The target is the archaeal molybdopterin synthase sulfur carrier subunit.

Target sequence: MEVVIKLHGDIREKAGTDTVKLPINENETVDTLLIRLSKRHPVVIEAILDPTTGELKPYFNILLNGRRIQQLRGIHTKLKDRDEIAIFPPVAGGLTDFEKR

Starting minibinder sequence: MRKVRASRRKAERIIEEMIEENRSLLRFVLRRIKEGDYEDFAERAALVVIDEYDLDGEDEEDPVEITSKELAKALLKRLRELLKAMQ

The two are predicted to dock like this:
Amino acid sequence: MEVVIKLHGDIREKAGTDTVKLPINENETVDTLLIRLSKRHPVVIEAILDPTTGELKPYFNILLNGRRIQQLRGIHTKLKDRDEIAIFPPVAGGLTDFEKR
Amino acid sequence: MRKVRASRRKAERIIEEMIEENRSLLRFVLRRIKEGDYEDFAERAALVVIDEYDLDGEDEEDPVEITSKELAKALLKRLRELLKAMQ
């Protein structure tokens, strides 16, 4: 099984790519996917996690198949073969205001 | 549960390297443990470590058969030590 991670904004340059394909096992979730991403692109993980709390930074958007993971089960959201994950860095006053409606 | 042939020392070193190289990941993992899902998460994490670090099938000195459950125990032990040190 495999998922695709689309990186947006400046995290593309930190990773050296805009697309990361990662293998996944049965019963993987967003949290185990971050471990795989950490091994392959540690700079991306350092950019999206809060070093003080270990939580995802509140202004980063992680989408699973176009839906924010906070509208699903957060980092416990189960992954399926061919899922698409998009990671967006924070933007001033834009997308987050729209999604709060 | 998955079985691999690897040195126990190699598996322990890899876990320590993963944790020390990425402190944000360390705190992320510790938060999962606090939320009460720690044993299931630790085993799932161990399967990922086996895959990403290619632990299976090596020759090193004193190789032993190690399971994902044994790797998860080593991870949990190390994480608990780090949590204790952080207070």

All structures and binding outcomes here are predictions, with no measurements behind them.

## Step 1: position 53

Tyr53→Lys, in the loop after binder helix 2, gives a predicted loss against the starting design, which remains the reference. The tyrosine rests against target Lys39, whereas the lysine variant cannot be placed reliably on the target. Exchanging an aromatic ring for a positive charge probably removes packing surface and introduces repulsion from the target lysine.

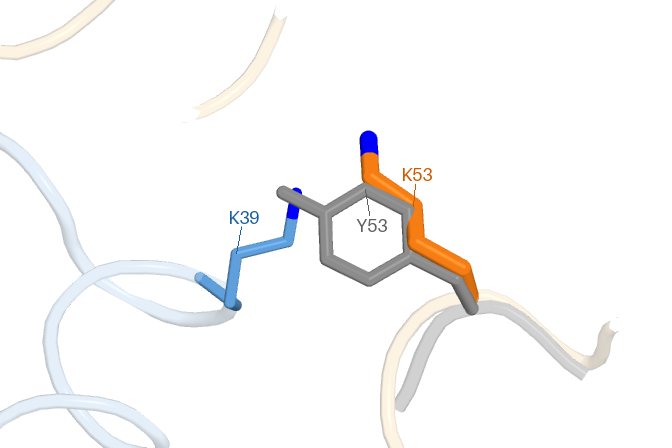
Binder Tyr53→Lys beside target Lys39, with the old side chain in gray, the new one in orange and the target in blue. In every panel, a dashed line is a polar contact in that particular model; the text follows the consensus of the predictions, so the two can differ.

## Step 2: position 83

Leu83→Ile, in binder helix 3, leaves predicted binding about the same and is not retained. Neither side chain makes a lasting contact with the target. Elsewhere, binder Arg27 loses its packing with target Thr52 and Thr53, and binder Arg32 with target Asp31, which suggests that these contacts contribute little.

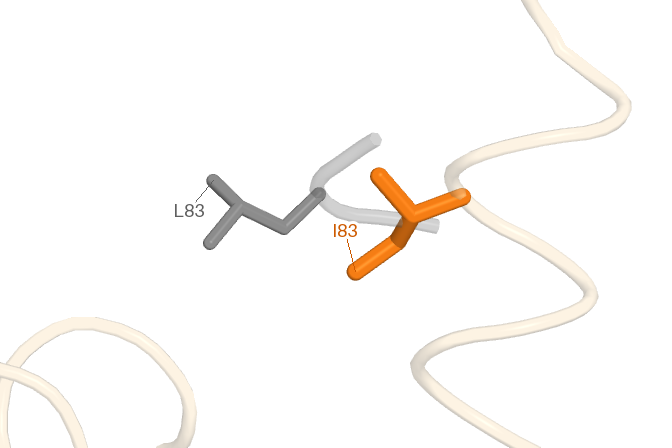
Binder Leu83→Ile, with the old binder superposed on the new pose and no target residue near enough to show.

## Step 3: position 35

The predicted effect of Glu35→Gln, in binder helix 2, is neutral, so the reference stands. The glutamate only grazes target His76, and the glutamine only grazes target Glu55. Charge seems to matter little at this peripheral position. Packing between binder Arg32 and target Asp31 again disappears without evident cost.

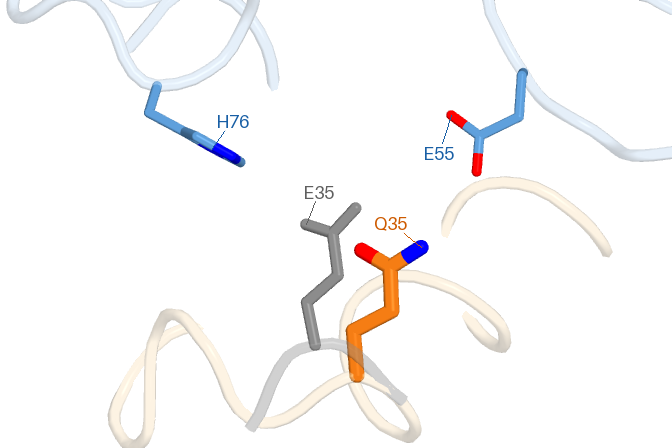
Binder Glu35→Gln with target Glu55 and His76.

## Step 4: position 31

With Arg31→Lys in helix 1, the binder performs much like the reference in silico, and arginine is kept. Both residues lie against target Glu55 and form a salt bridge with it, so either long, positive side chain appears to serve. Binder Arg27 loses contact with target Thr53.

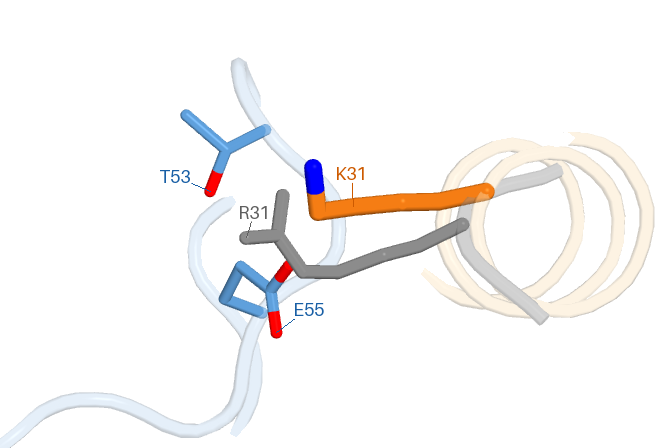
Binder Arg31→Lys with target Thr53 and Glu55.

## Step 5: positions 44 and 53

A binder carrying Arg44→Gln in helix 2 and Tyr53→Gln in the following loop is predicted to bind worse and is set aside. In the reference, binder Arg44 touches target Asn27, hydrogen-bonds to Thr29 and forms a salt bridge with Asp31, while binder Tyr53 meets target Lys39. The variant has no dependable bound model. Glutamine supplies neither the charge nor the ring, and either omission could be responsible.

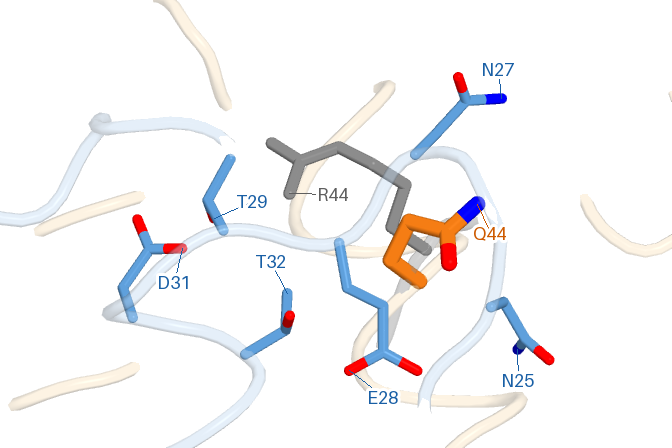
Binder Arg44→Gln with nearby target residues, including Asn27, Thr29 and Asp31.

## Step 6: positions 48 and 51

Val48→Glu with Asp51→Glu, both in binder helix 2, underperforms in silico, and neither is kept. Binder Val48 sits against target Thr32, Ile35 and Arg36, and binder Asp51 hydrogen-bonds to target Asn25 and pairs with Arg36. The variant's placement is too uncertain to assign contacts. A carboxylate beside target Ile35 may be costly to bury, or the longer side chain at binder position 51 may misalign its polar contacts.

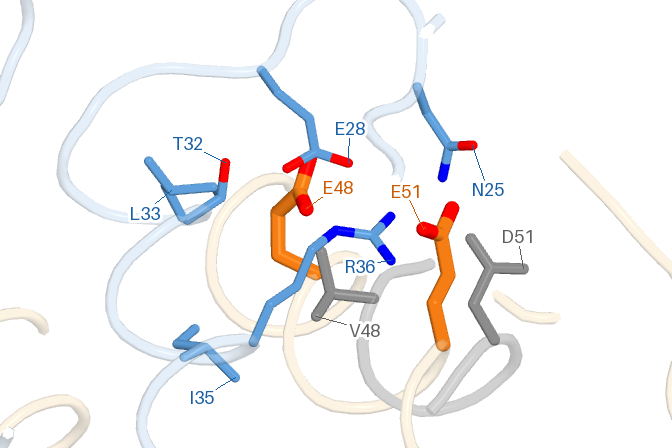
Binder Val48→Glu and Asp51→Glu, superposed on the earlier pose, near target Asn25, Thr32, Ile35 and Arg36.

## Step 7: position 28

Phe28→Tyr, in binder helix 1, gives a large predicted gain, and the variant becomes the reference. The phenylalanine contacts target Asp31, Leu34, Leu49, Gly54 and Ile75. The tyrosine keeps target Gly54 and Ile75 but shifts toward Glu55 and Leu56.

The change extends along the helix. Binder Glu17 and Glu21 gain salt bridges to target Lys39, and binder Leu25 reaches target Leu34. Packing is lost between binder Ser24 and target Leu49, and between binder Arg27 and target Thr52 and Thr53. The added hydroxyl may favor a ring position that seats the whole helix better, although no hydrogen bond to it is seen.

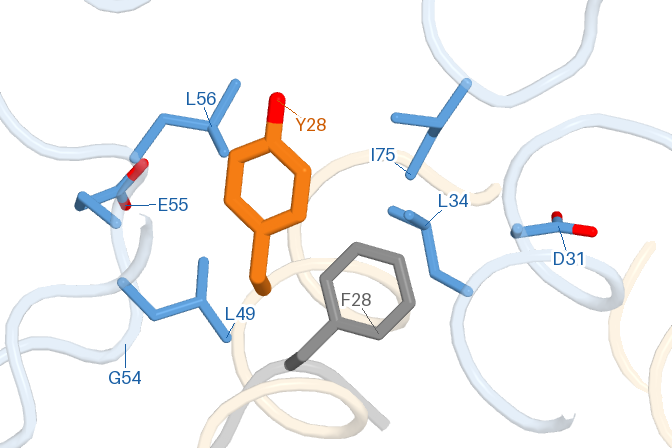
Binder Phe28→Tyr among target Asp31, Leu34, Leu49, Gly54, Glu55, Leu56 and Ile75.

## Step 8: positions 28 and 53

Combining Tyr28→Leu in binder helix 1 with Tyr53→Phe in the loop has a strongly negative predicted effect, so both tyrosines stay. Leucine retains target Gly54 and Ile75 but misses Glu55 and Leu56, while phenylalanine still meets target Lys39. Despite some new packing, helix 1 loses its salt bridges to target Lys39 and the hydrogen bond from binder Asn22 to target Ser38. This pattern points toward the missing ring at position 28, although the substitutions are not tested separately.

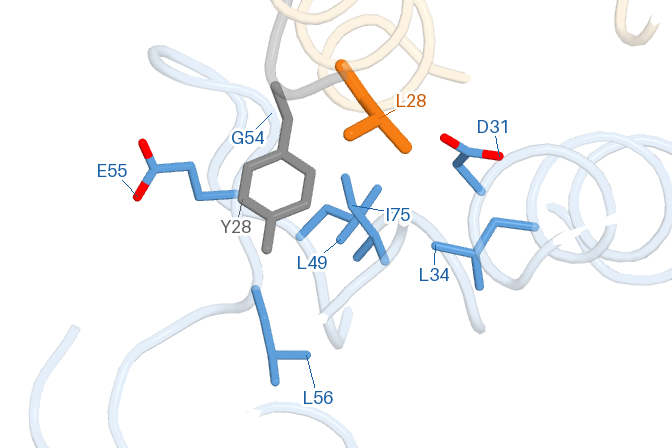
Binder Tyr28→Leu with surrounding target residues, including Gly54, Glu55, Leu56 and Ile75.

## Step 9: positions 26 and 48

Leu26→Phe in binder helix 1 and Val48→Leu in helix 2 together make no clear difference to predicted binding and are not adopted. Phenylalanine turns a glancing contact with target Ile35 into steady packing, and leucine covers target Thr32, Ile35 and Arg36 as valine does. Binder Leu25 also reaches target Ile45. The added packing may be offset by the loss of the helix 1 salt bridges to target Lys39 and of the contact between binder Tyr28 and target Gly54.

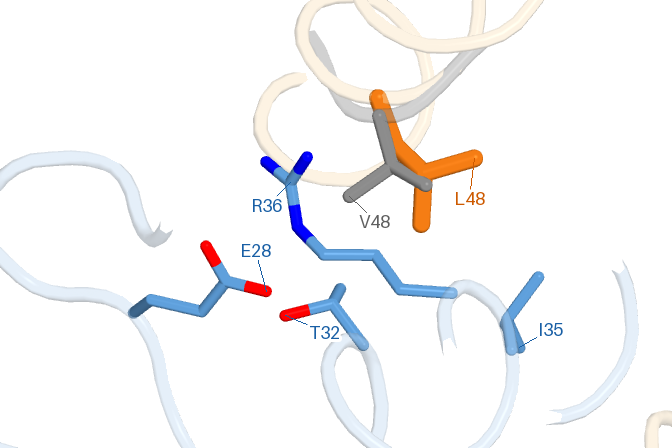
Binder Val48→Leu with target Glu28, Thr32, Ile35 and Arg36.

## Step 10: position 38

Tyr38→Leu, in binder helix 2, is neutral in silico, and the reference is unchanged. Neither residue engages the target consistently, which probably explains the tolerance. Binder Leu47 picks up a contact with target Asn25, while binder Arg44 gives up one with target Thr32.

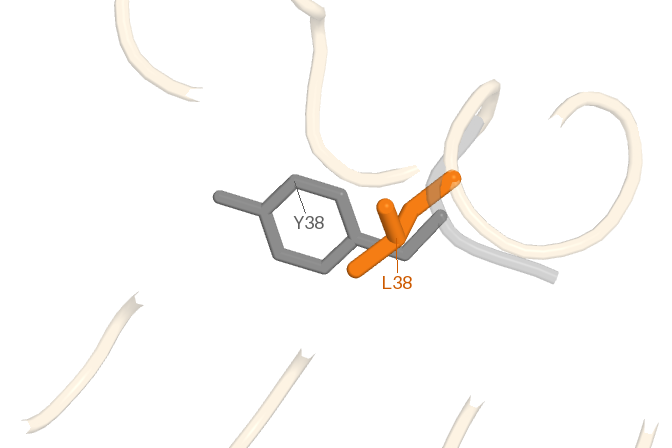
Binder Tyr38→Leu, with no target residue close enough to show.

## Step 11: positions 44 and 53

Arg44→Ala in binder helix 2, together with Tyr53→Asp in the loop, produces a large predicted loss and is discarded. The reference arginine hydrogen-bonds to target Thr29, lies along Thr29 and Thr32, and pairs with Asp31, while the tyrosine leans on target Lys39. No convincing complex emerges for the variant. Aspartate could in principle attract that lysine, but any such benefit apparently cannot make up for removing both the arginine and the ring.

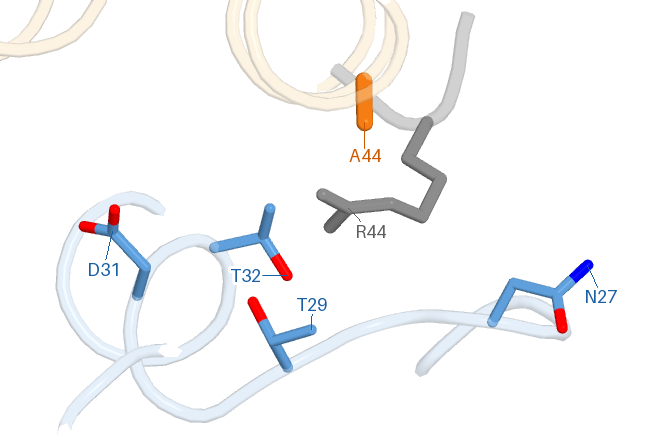
Binder Arg44→Ala with target Asn27, Thr29, Asp31 and Thr32.

## Step 12: position 2

With Arg2→Ser in its N-terminal loop, the binder is predicted to bind far worse, so arginine stays. That arginine only brushes target Asn25, yet the serine variant has no well-defined position on the target. The contacts do not explain a loss of this size.

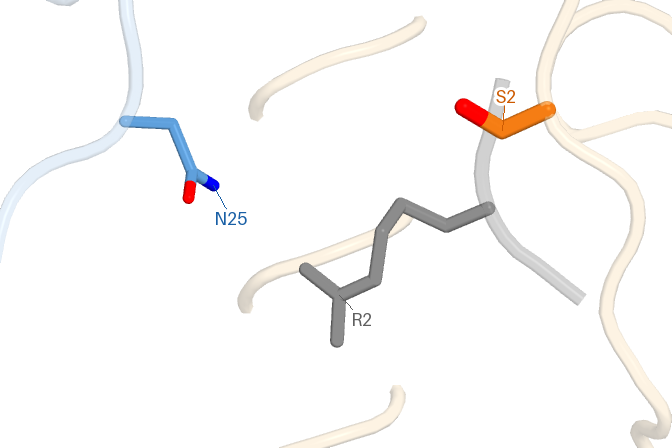
Binder Arg2→Ser, superposed on the earlier pose, near target Asn25.

## Step 13: positions 26 and 31

Leu26→Gly and Arg31→Pro, both in binder helix 1, leave predicted binding essentially unchanged and are not carried forward. Binder Leu26 makes only marginal contact with target Ile35, while binder Arg31 hydrogen-bonds to the backbone of target Thr53 and pairs with Glu55. Neither replacement holds a target contact, and binder Tyr28 loses target Gly54 and Glu55. The tolerance is surprising because glycine and proline usually destabilize helices, but it suggests that neither original side chain is essential.

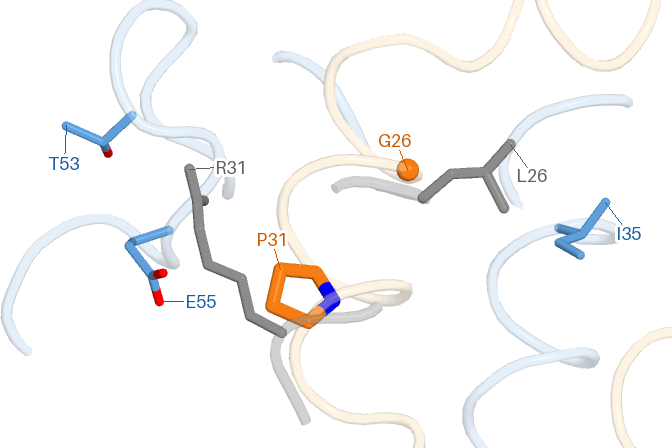
Binder Leu26→Gly and Arg31→Pro with target Ile35, Thr53 and Glu55.

## Step 14: position 29

Val29→Ile, in binder helix 1, underperforms by a wide margin in silico and is rejected. Valine fits against target Asp31 and Ile75, whereas isoleucine contacts target Ile35 instead. Binder Leu25 trades target Leu34 for Ser38, binder Tyr28 picks up target Leu34, and binder Glu17 and Glu21 lose their salt bridges to target Lys39. The site may be so tight that one extra carbon displaces the helix.

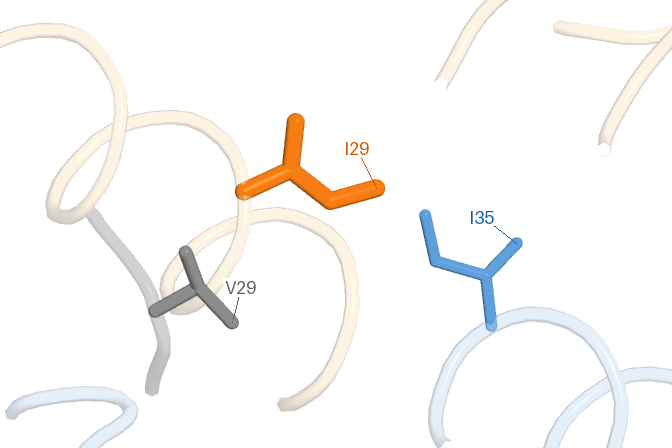
Binder Val29→Ile beside target Ile35, with the old binder superposed on the new pose.

## Step 15: positions 21 and 52

The predicted effect of Glu21→Leu in binder helix 1 with Glu52→Trp in helix 2 is strongly negative, and both glutamates are kept. Binder Glu21 pairs with target Lys39. Binder Glu52 lies against target Arg36 and Lys39 and forms salt bridges with Arg36 and Arg40. The variant yields no reliable binding mode, plausibly because hydrophobic replacements deprive this basic patch of countercharges. The bulk of tryptophan may also interfere.

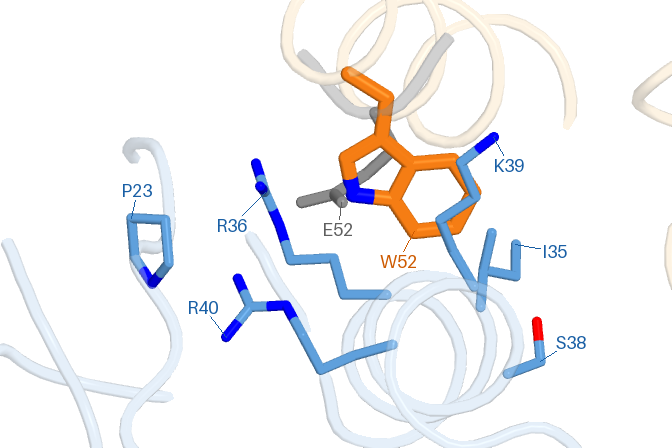
Binder Glu52→Trp with nearby target residues, including Arg36, Lys39 and Arg40.

## Step 16: position 41

Phe41→Ala, in binder helix 2, brings a predicted loss and is not retained. The ring covers target Asp31, Thr32 and Ile35, whereas alanine merely skims target His76. Binder Arg44 also loses its salt bridge to target Asp31 and its packing with Thr32. The phenylalanine therefore appears both to bury target surface and to help position the nearby arginine.

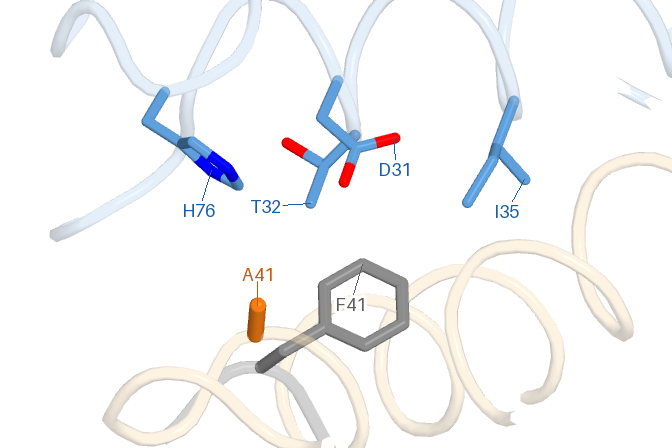
Binder Phe41→Ala with target Asp31, Thr32, Ile35 and His76.

## Step 17: positions 24 and 33

A binder carrying Ser24→Asp in helix 1 and Ile33→Thr in the following loop is predicted to bind better and becomes the reference. Serine hydrogen-bonds to the backbone of target Pro51, while aspartate rests against that proline. Binder residue 33 stays at the fringe of target His76 in both designs.

Elsewhere, binder Leu25 gains target Ile45, binder Arg31 hydrogen-bonds to the backbone of target Gly54, and binder Leu47 meets target Asn25, although binder Arg44 loses target Thr32. The benefit may come from these distributed adjustments and cannot be assigned to either substitution alone.

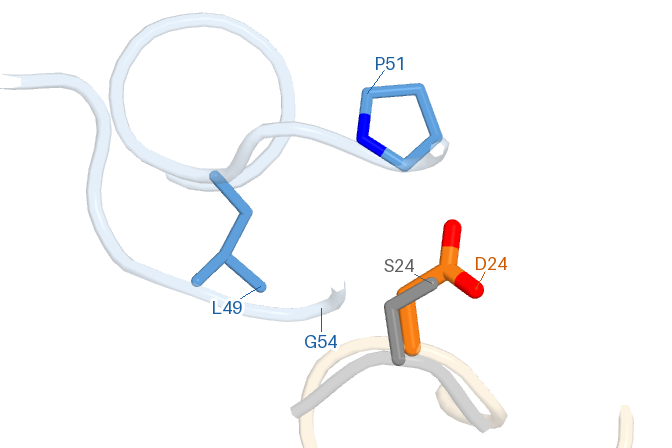
Binder Ser24→Asp with target Leu49, Pro51 and Gly54.

## Step 18: positions 51 and 53

Asp51→Tyr in binder helix 2 and Tyr53→Gln in the loop together give a large predicted loss, leaving the reference in place. The new tyrosine lies against target Pro23, giving up the aspartate's hydrogen bond to target Asn25 and salt bridge to Arg36. Glutamine scarcely reaches target Lys39, which also loses its salt bridge with binder Glu17 and its packing with binder Glu52. Both substitutions plausibly loosen the hold on the target's basic patch.

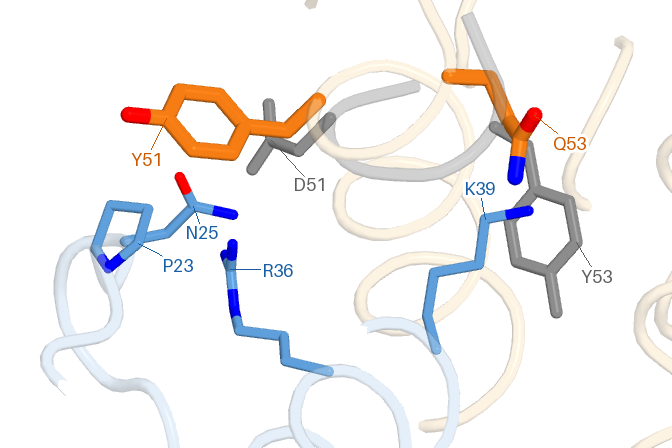
Binder Asp51→Tyr and Tyr53→Gln with target Pro23, Asn25, Arg36 and Lys39.

## Step 19: positions 24 and 25

Asp24→Phe with Leu25→Ile, both in binder helix 1, underperforms in silico and is not adopted. Phenylalanine contacts target Pro51 as aspartate does. Isoleucine keeps target Leu34, Ile35 and Ile45 but misses Leu49, and binder Arg31 loses its hydrogen bond to the backbone of target Gly54. Branching closer to the backbone may suit this hydrophobic patch less well, though the bulky ring at position 24 could also contribute.

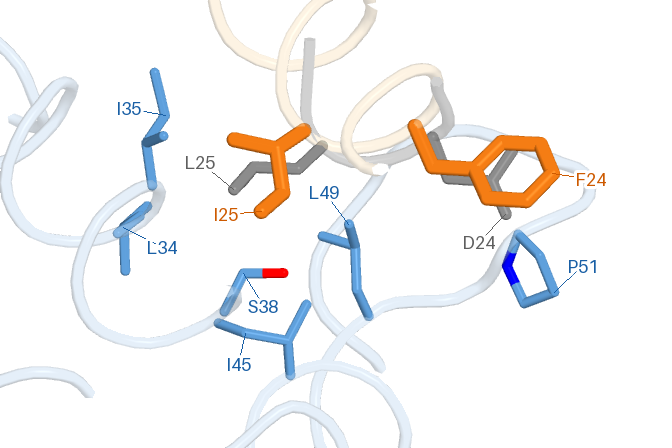
Binder Asp24→Phe and Leu25→Ile with target Leu34, Ile35, Ser38, Ile45, Leu49 and Pro51.

## Final design

The best design overall is the reference from step 17, carrying Ser24→Asp, Phe28→Tyr and Ile33→Thr. It is predicted to bind far better than the starting design, and its interface is modelled with confidence.

Final minibinder sequence: MRKVRASRRKAERIIEEMIEENRDLLRYVLRRTKEGDYEDFAERAALVVIDEYDLDGEDEEDPVEITSKELAKALLKRLRELLKAMQ

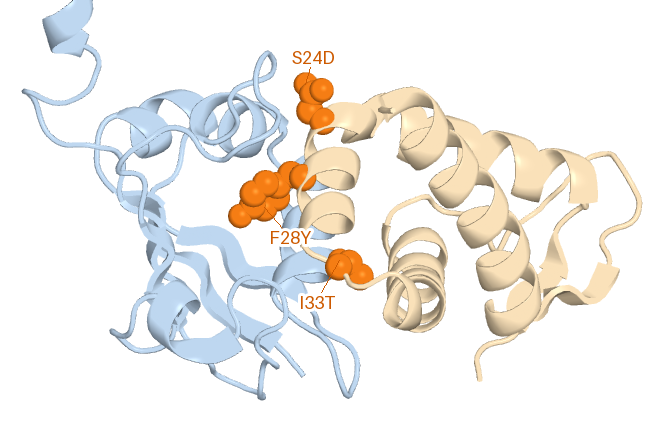
The final complex, with the target in pale blue, the binder in pale orange and the side chains that differ from the start as orange spheres.

## What the predictions favor

On binder helix 1, the predictions favor closely fitted hydrophobic and aromatic side chains. Tyrosine at position 28, the only single substitution to give a predicted gain, ends up against target Leu49, Glu55, Leu56 and Ile75. Leucine at 25 spans target Leu34, Ile35, Ile45 and Leu49, and a compact valine at 29 fits against target Asp31 and Ile75. Polar contacts border this core, including binder Asn22 with target Ser38 and binder Arg32 with target Glu55.

On binder helix 2, they favor phenylalanine at 41 and an aliphatic residue at 48 over target Thr32 and Ile35, with arginine at 44 facing target Thr29 and Asp31. The target's basic patch of Arg36, Lys39 and Arg40 is matched by acidic binder residues at 17, 21, 51 and 52, and by the ring of binder Tyr53. Support for several of these preferences comes only from modelled contacts or paired substitutions.

The predictions argue against enlarging binder Val29, truncating Phe41, putting lysine at 53 or, for unclear reasons, replacing Arg2 with serine. Paired substitutions also caution against removing the ring at 28 or the arginine at 44, placing a charge at 48, and exchanging the acids that face the basic patch for bulky, uncharged side chains.